Reading a nanobody interface on a Clp ATPase domain

A leucine on one of the target's strands offers its backbone for hydrogen bonding, with a helix on one side and more strands on the other. The target is a bacterial Clp ATPase C-terminal domain-containing protein, and the binder is a nanobody. Every structure and binding effect here is computed, not measured.

Target sequence: MLKEQLREIGKIQVSMLAKRLEDKNMDLALSDAALDFLAEVGYDPVYGARPLKRAIQKELETKIAKAILRGEFHNGDTIFVDVELERLSFKKAG

Starting nanobody: QVQLQESGGGLVQAGGSLRLSCATSTHTSEYKYLAWFRQAPGKEREFVAVLFRRADITDYANSVKNRFTISRDNAKNTVYLQMNSLKPEDTAVYYCAAGRRAVFLDDPDDYPNWGQGTQVTVSS

Modelled complex:
């Protein structure tokens, strides 16, 4: 599966999450490296892009939800997602 | 809407440097991200760098990491792209773009506002 096809599938799943966060008055922004990371961990040579939705839920959605519950992000915040030390990082950006 | 105007392009030999400028309007327009993209002949626009307006956060395409630096001078309402160690493959029209809700910072479709572009040509 081509890198562009994986990125396109990933964009759909991330956009659904971004829409839910927008309803809570929070913005989501992904770096170039973050989308690549999700595509890599979500690709399987046997199952193709099928694990990508699960990887986005585990690596992105669940971790953001926990960070919000811990009080790291509030209404009006932008959540910047990048890659640090081979894992996703989450920062308040603005 | 933010208005954008690029300048500073030109012809430079490989290994040289250029600094591009993107003048931004001072009025009412709101943006969170200002990015540089480039487009070589016959190719699609390619992400170069992005800067967050209200945070000290930047991101770069791998192809320009450690050679290009994006920065801002708030007093002049100008964003800069310092390009060092230029290579012939850096030849392109360079555009600045502004967005407010760019989920994918490297995707030109997430940026509604664009400048007119400035040509950079790097000769061997």
């Amino acid at each position: 599966m081509l890198k562009e096809q994986l990125r396109e599938i990933g964009k759909i799943q991330v956009s659904m999450l971004a829409k839910r966060l927008e309803d809570k008055n929070m913005d989501l922004a992904l770096s170039d490296a973050a989308l690549d990371f999700l595509a890599e961990v979500g690709y399987d040579p046997v199952y193709g892009a099928r694990p990508l939705k699960r990887a986005i839920q585990k690596e992105l959605e669940t971790k953001i939800a926990k960070a919000i519950l811990r009080g790291e992000f509030h209404n009006g915040d932008t959540i910047f997602v990048d890659v640090e030390l081979e894992r996703l990082s989450f920062k308040k950006a603005g | 809407q933010v208005q954008l105007q690029e300048s500073g392009g030109g012809l430079v030999q490989a290994g040289g440097s250029l600094r591009l400028s993107c003048a931004t309007s001072t009025h009412t327009s709101e943006y969170k991200y200002l990015a540089w993209f480039r487009q070589a002949p016959g190719k699609e626009r390619e992400f170069v760098a992005v800067l967050f307006r209200r945070a000290d956060i930047t991101d770069y395409a791998n192809s320009v990491k450690n050679r290009f630096t994006i920065s801002r001078d708030n007093a002049k309402n100008t964003v800069y792209l310092q390009m060092n160690s230029l290579k012939p493959e850096d030849t392109a029209v360079y555009y600045c773009a502004a967005g407010r809700r760019a989920v994918f910072l490297d995707d030109p479709d997430d940026y509604p506002n664009w400048g007119q572009g400035t040509q950079v040509t790097v000769s061997s």

Numbering runs sequentially along each chain rather than by an antibody scheme. That leucine, target L30, pairs with the backbone of binder V103 and L105 in CDR3, while CDR2 lies against target F80 and A93. Each round alters the baseline, the best design so far. All substitutions are in the binder.

Round 1. What is the expected binding outcome of K32Y/A55W/L105I?

Result: Probably diminished binding. In the baseline, binder K32 in CDR1 forms a salt bridge with target D27 and a hydrogen bond with T78, binder A55 touches target A93, and binder L105 meets target A29, L30 and F80. The variant cannot be placed reliably, and no single substitution can be blamed.

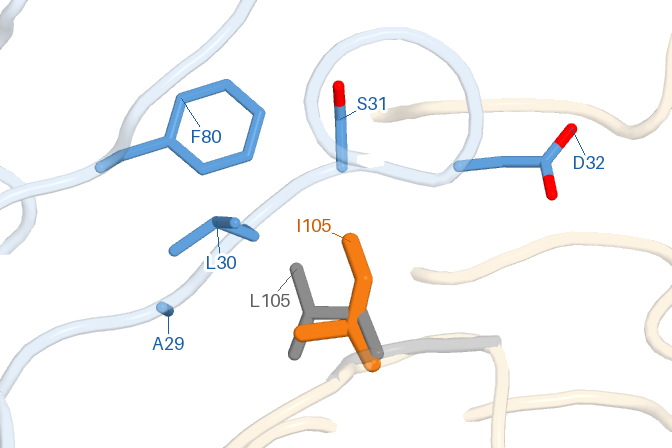
L105I, laid onto the earlier design's pose near target A29, L30 and F80, with the old side chain gray, the new one orange and target residues blue. Here and below, any dashes link polar atoms that lie close in one sampled model; the text follows the consensus of the predictions, so the two can differ.

Round 2. Is F104V predicted to improve on the baseline?

Result: No, a step backward. Binder F104 in CDR3 rests against K11 and V14 of the target helix. With valine the pose becomes uncertain, perhaps because a short side chain cannot cover that surface.

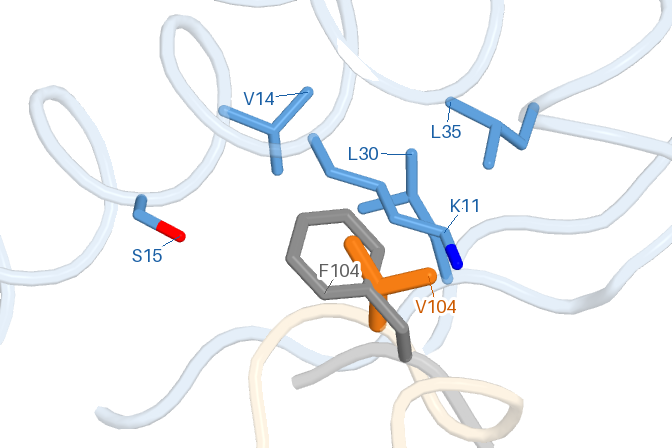
F104V beside target K11, V14 and L30.

Round 3. True or false: V103L and the baseline are predicted to bind about equally?

Result: False; the variant is predicted to bind better. Valine touches target A18, whereas leucine also reaches V14, S15 and L28, keeping the backbone bond to L30. The longer side chain probably fills the space between helix and strand. Binder F104 gains contact with target L30, and binder D59 leaves target S31. V103L enters the baseline.

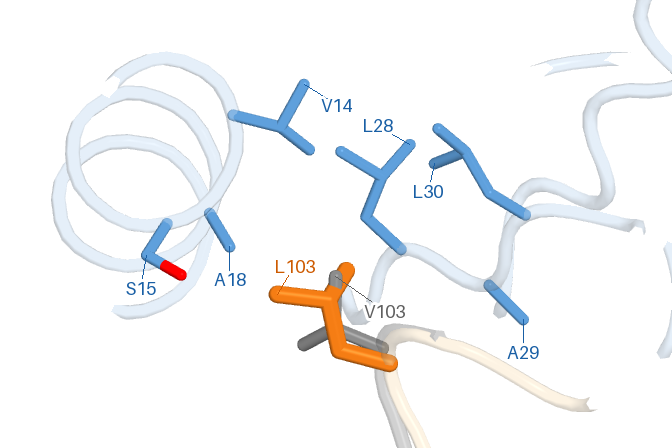
V103L among target V14, S15, A18 and L28.

Round 4. Should F104L bind better or worse than the baseline?

Result: Much worse, by prediction. The phenylalanine covers target K11, V14 and L30, while the leucine variant has no dependable pose. Being hydrophobic is apparently not enough here.

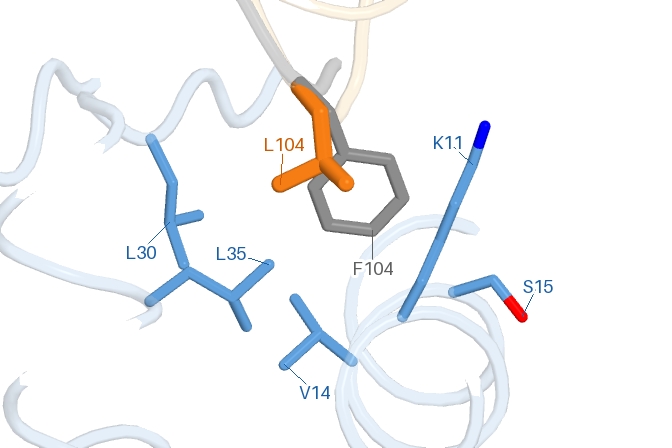
F104L near target K11, V14 and L30.

Round 5. What is the expected effect of L105I alone?

Result: Probably unchanged binding. Isoleucine keeps the backbone bond to target L30 and the contacts with L30 and F80, exchanging A29 for S31. Binder F52 picks up target A29, and binder D59 meets target F80. The site seems to tolerate this change of branching, and the baseline stands.

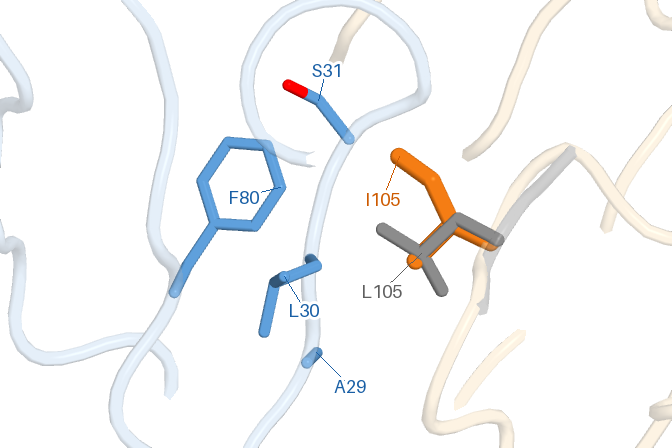
L105I beside target A29, L30, S31 and F80.

Round 6. Is L103D/F104L/L105M a predicted improvement?

Result: No, a large step backward. These CDR3 residues normally cover the target from its helix across to F80, and the variant finds no convincing placement. Aspartate puts a charge into largely nonpolar surroundings, but F104L is already costly alone, so the aspartate's share is unknown.

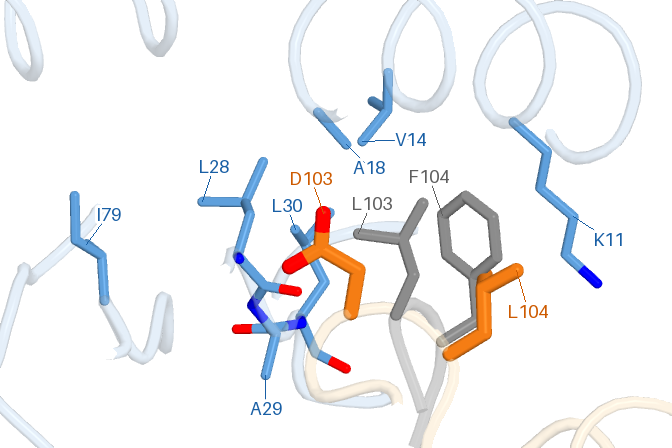
L103D and F104L, laid onto the earlier design's pose near target K11, V14, A18 and L30.

Round 7. True or false: L105F leaves predicted binding about the same?

Result: False; it is predicted to bind far worse. Leucine fits against target A29, L30 and F80, but phenylalanine leaves the pose unresolved. A rigid ring may be too bulky so close to the paired backbones.

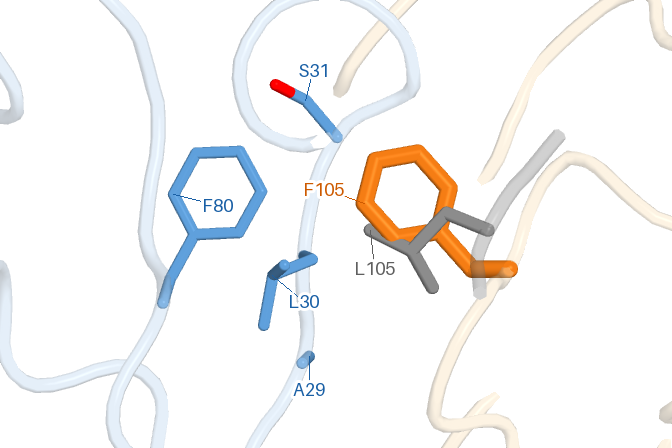
L105F near target A29, L30 and F80.

Round 8. Would A55G/R101K/L105V be expected to bind better or worse?

Result: Neither; the prediction is about the same. Glycine gives up alanine's contact with target A93. Lysine keeps arginine's salt bridge to target E22 and adds one to D27. Valine holds the backbone bond to target L30 and trades A29 and F80 for S31. Gains and losses may cancel, and none of these substitutions is kept from this round.

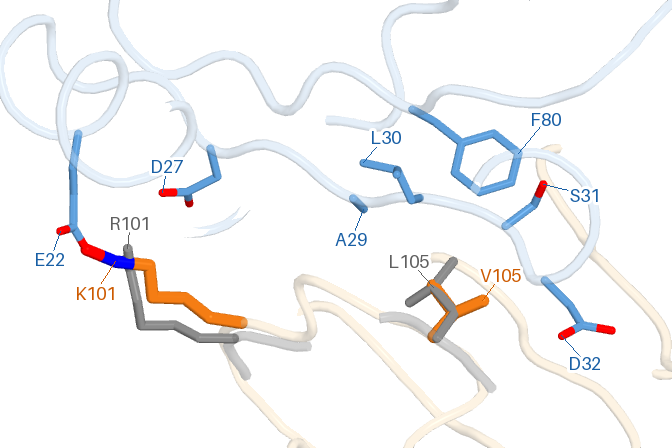
L105V and R101K with target E22, D27, L30 and S31.

Round 9. What binding outcome is expected for D106A?

Result: Probably much improved binding. Binder D106 in CDR3 forms a salt bridge with target R7 but also presses against the negative target D32. Alanine keeps the D32 contact without the charge. Relieving that repulsion seems to outweigh losing the salt bridge. D106A is carried forward.

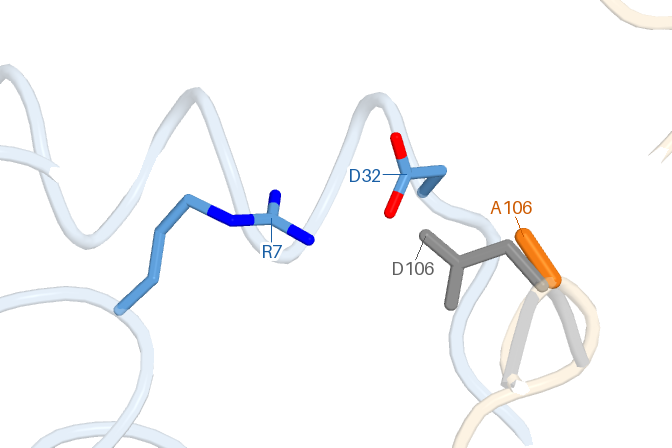
D106A with target R7 and D32.

Round 10. Is I57V/L103W/L105W predicted to beat the baseline?

Result: No, it falls far behind. Binder I57 in CDR2 touches target F80 and A93, and the leucines flank target L30. No trustworthy pose emerges for the variant. Crowding by the tryptophans is plausible, though no substitution is isolated.

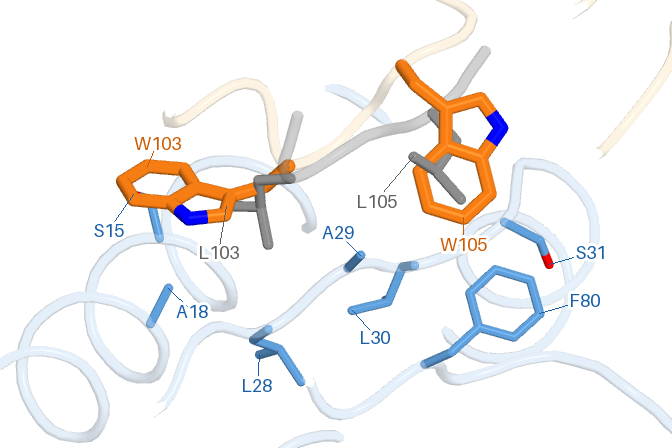
L103W and L105W near target A18, L28, L30 and F80.

Round 11. True or false: R54K/I57T/F104Y is predicted to match the baseline?

Result: False; predicted binding is worse. Binder R54 only grazes target G94, and lysine makes no lasting contact. Threonine still meets target F80 and A93, with a more polar side chain. Tyrosine keeps phenylalanine's contacts with target K11, V14, L30 and L35, adding hydrogen bonds to S15 and the K11 backbone. The contacts do not explain the drop, although burying hydroxyls can cost more than their bonds repay.

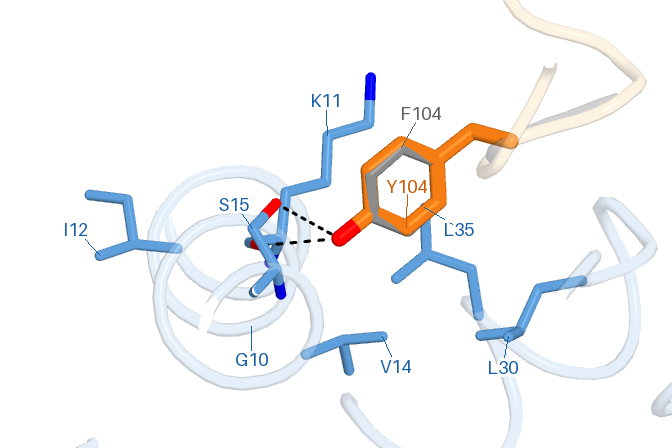
F104Y among target K11, V14, S15, L30 and L35.

Round 12. Should F52I/R53K/L105V bind better or worse?

Result: Better; predicted binding improves. In CDR2, isoleucine retains phenylalanine's contacts with target F80 and A93, and lysine brushes A93 where arginine made no stable contact. Valine keeps target L30 and F80 but releases A29. Binder R54 and A55 gain backbone hydrogen bonds to target A93, suggesting that CDR2 settles more closely against the strand. The credit cannot be divided, and all three substitutions join the baseline.

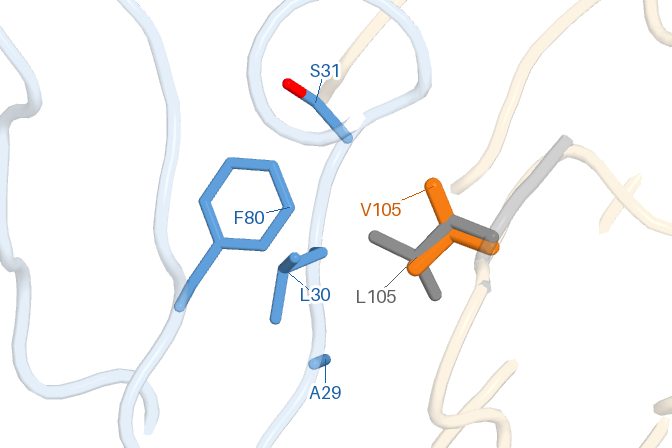
L105V beside target A29, L30 and F80.

Round 13. What is the expected outcome of I52Y/I57A/A106G?

Result: Probably much diminished binding. Tyrosine hydrogen-bonds to target T78 and the A93 backbone but leaves F80. Alanine loses isoleucine's hold on target F80, K91 and A93, and glycine scarcely reaches target D32. The backbone bonds from binder R54 and A55 to target A93 also vanish. New contacts elsewhere apparently cannot make up for the weakened CDR2 fit.

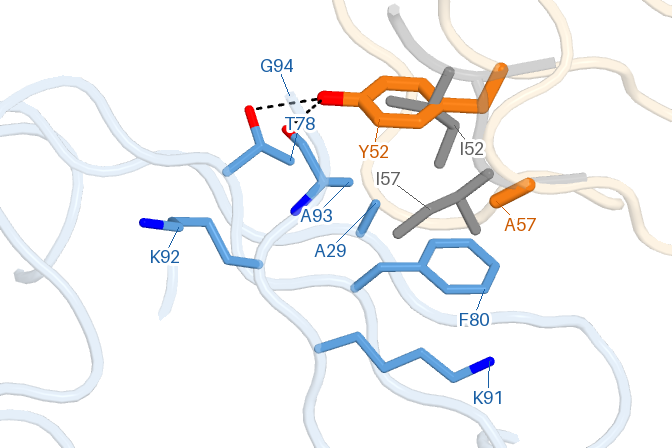
I52Y and I57A near target T78, F80, K91 and A93.

Round 14. Does K53R/D59V/A102P come out ahead in the prediction?

Result: No, a step backward. Valine keeps aspartate's contact with target F80 and removes a negative charge near target D82. Proline, like alanine, only skims target L28 and A29. Arginine loses lysine's light touch on target A93, and the CDR2 backbone bonds to A93 disappear. That loss may matter, but its cause is not isolated.

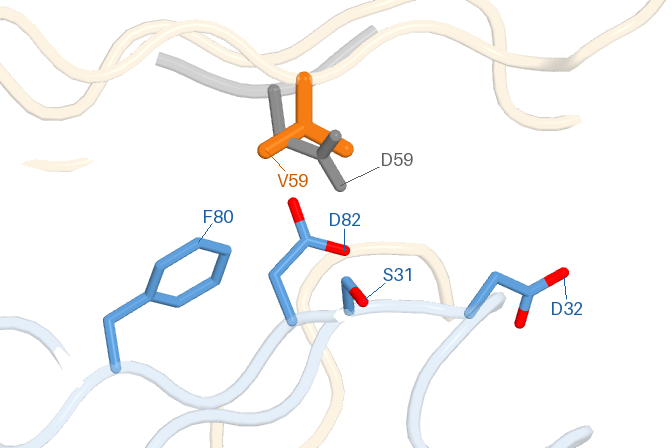
D59V near target F80 and D82.

Round 15. True or false: Y33F and the baseline are predicted to bind about equally?

Result: True, about equally. This CDR1 ring stays against target A29 but loses its hydrogen bond to D27, so the hydroxyl appears dispensable. Binder R54 also loses its backbone bond to target A93, and binder V105 its contact with target F80, without evident cost. The baseline keeps tyrosine.

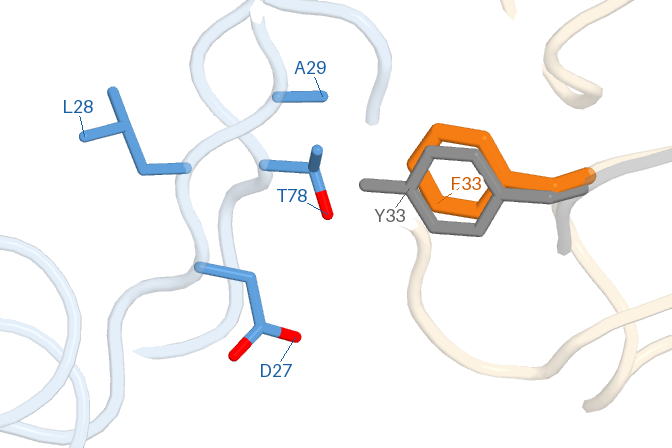
Y33F beside target D27 and A29.

Round 16. Is D59S/F104Y/V105P expected to bind better or worse?

Result: Worse; predicted binding drops. Serine still touches target F80, without the charge near D82. Tyrosine keeps the ring's contacts and bonds to the backbone of target K11. Proline, which has no amide hydrogen, loses valine's backbone bond to target L30 and shifts from L30 and F80 to A29. The broken pairing is a likely contributor, though tyrosine may share the blame.

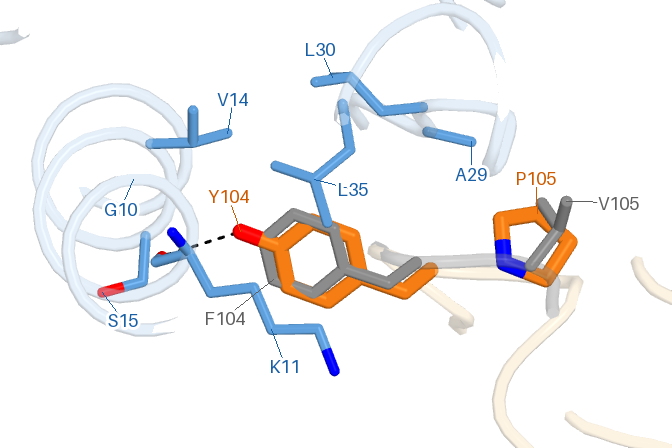
F104Y and V105P near target K11, V14, A29 and L30.

Round 17. What binding outcome is expected for F104E?

Result: Probably much diminished binding. Glutamate forms salt bridges with target R7 and K11, but abandons V14 and L30 and sits near the negative D32. Binder R54 also loses its backbone bond to target A93. The salt bridges seem a poor exchange for the ring's nonpolar contacts.

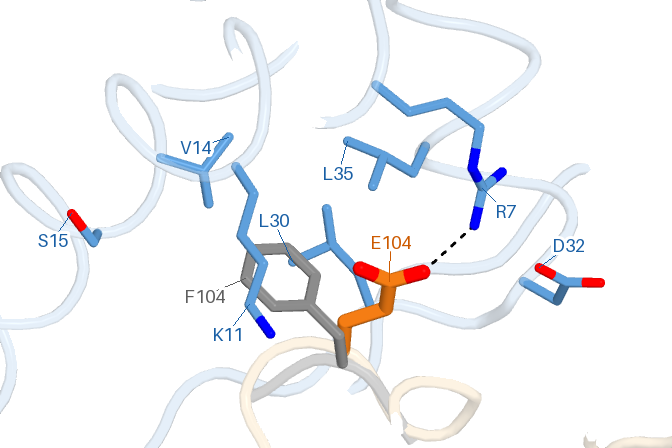
F104E among target R7, K11, V14, L30 and D32.

The best design overall comes from round 12 and carries F52I/R53K/V103L/L105V/D106A. Its interface is modelled with confidence, and it is predicted to bind far better than the starting nanobody.

Final nanobody: QVQLQESGGGLVQAGGSLRLSCATSTHTSEYKYLAWFRQAPGKEREFVAVLIKRADITDYANSVKNRFTISRDNAKNTVYLQMNSLKPEDTAVYYCAAGRRALFVADPDDYPNWGQGTQVTVSS

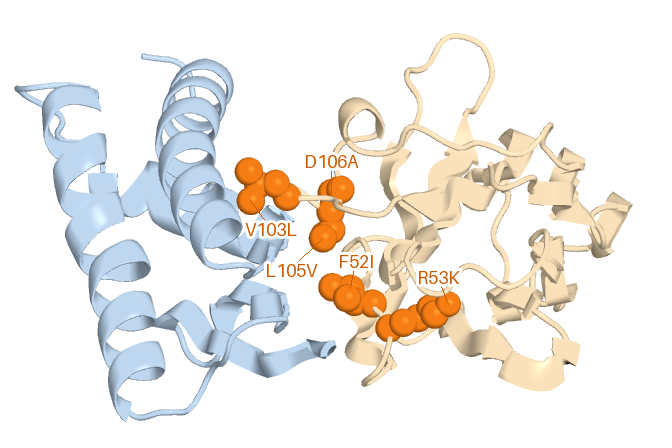
The whole final complex, with the target pale blue, the binder pale orange and side chains that differ from the start as orange spheres.

What does this target want from a binder? The predictions favor a CDR3 whose positions 103 and 105 pair with the backbone of target L30. They favor leucine at 103, reaching between helix and strand, phenylalanine at 104 over target K11, V14, L30 and L35, and a modest aliphatic side chain at 105. At 106 they favor neutral alanine over an acid beside target D32.

In CDR2, the best design places isoleucines at 52 and 57 against target F80 and A93, with the loop's backbone bonded to A93. Binder R101 and D107 supply salt bridges to target E22 and D27 and to target K11, respectively. The predictions argue against replacing F104, against aromatic bulk at 105 and, less conclusively, against proline there or bulk or charge at 103. Extra polar bonds are not favored when they come at the expense of nonpolar fit.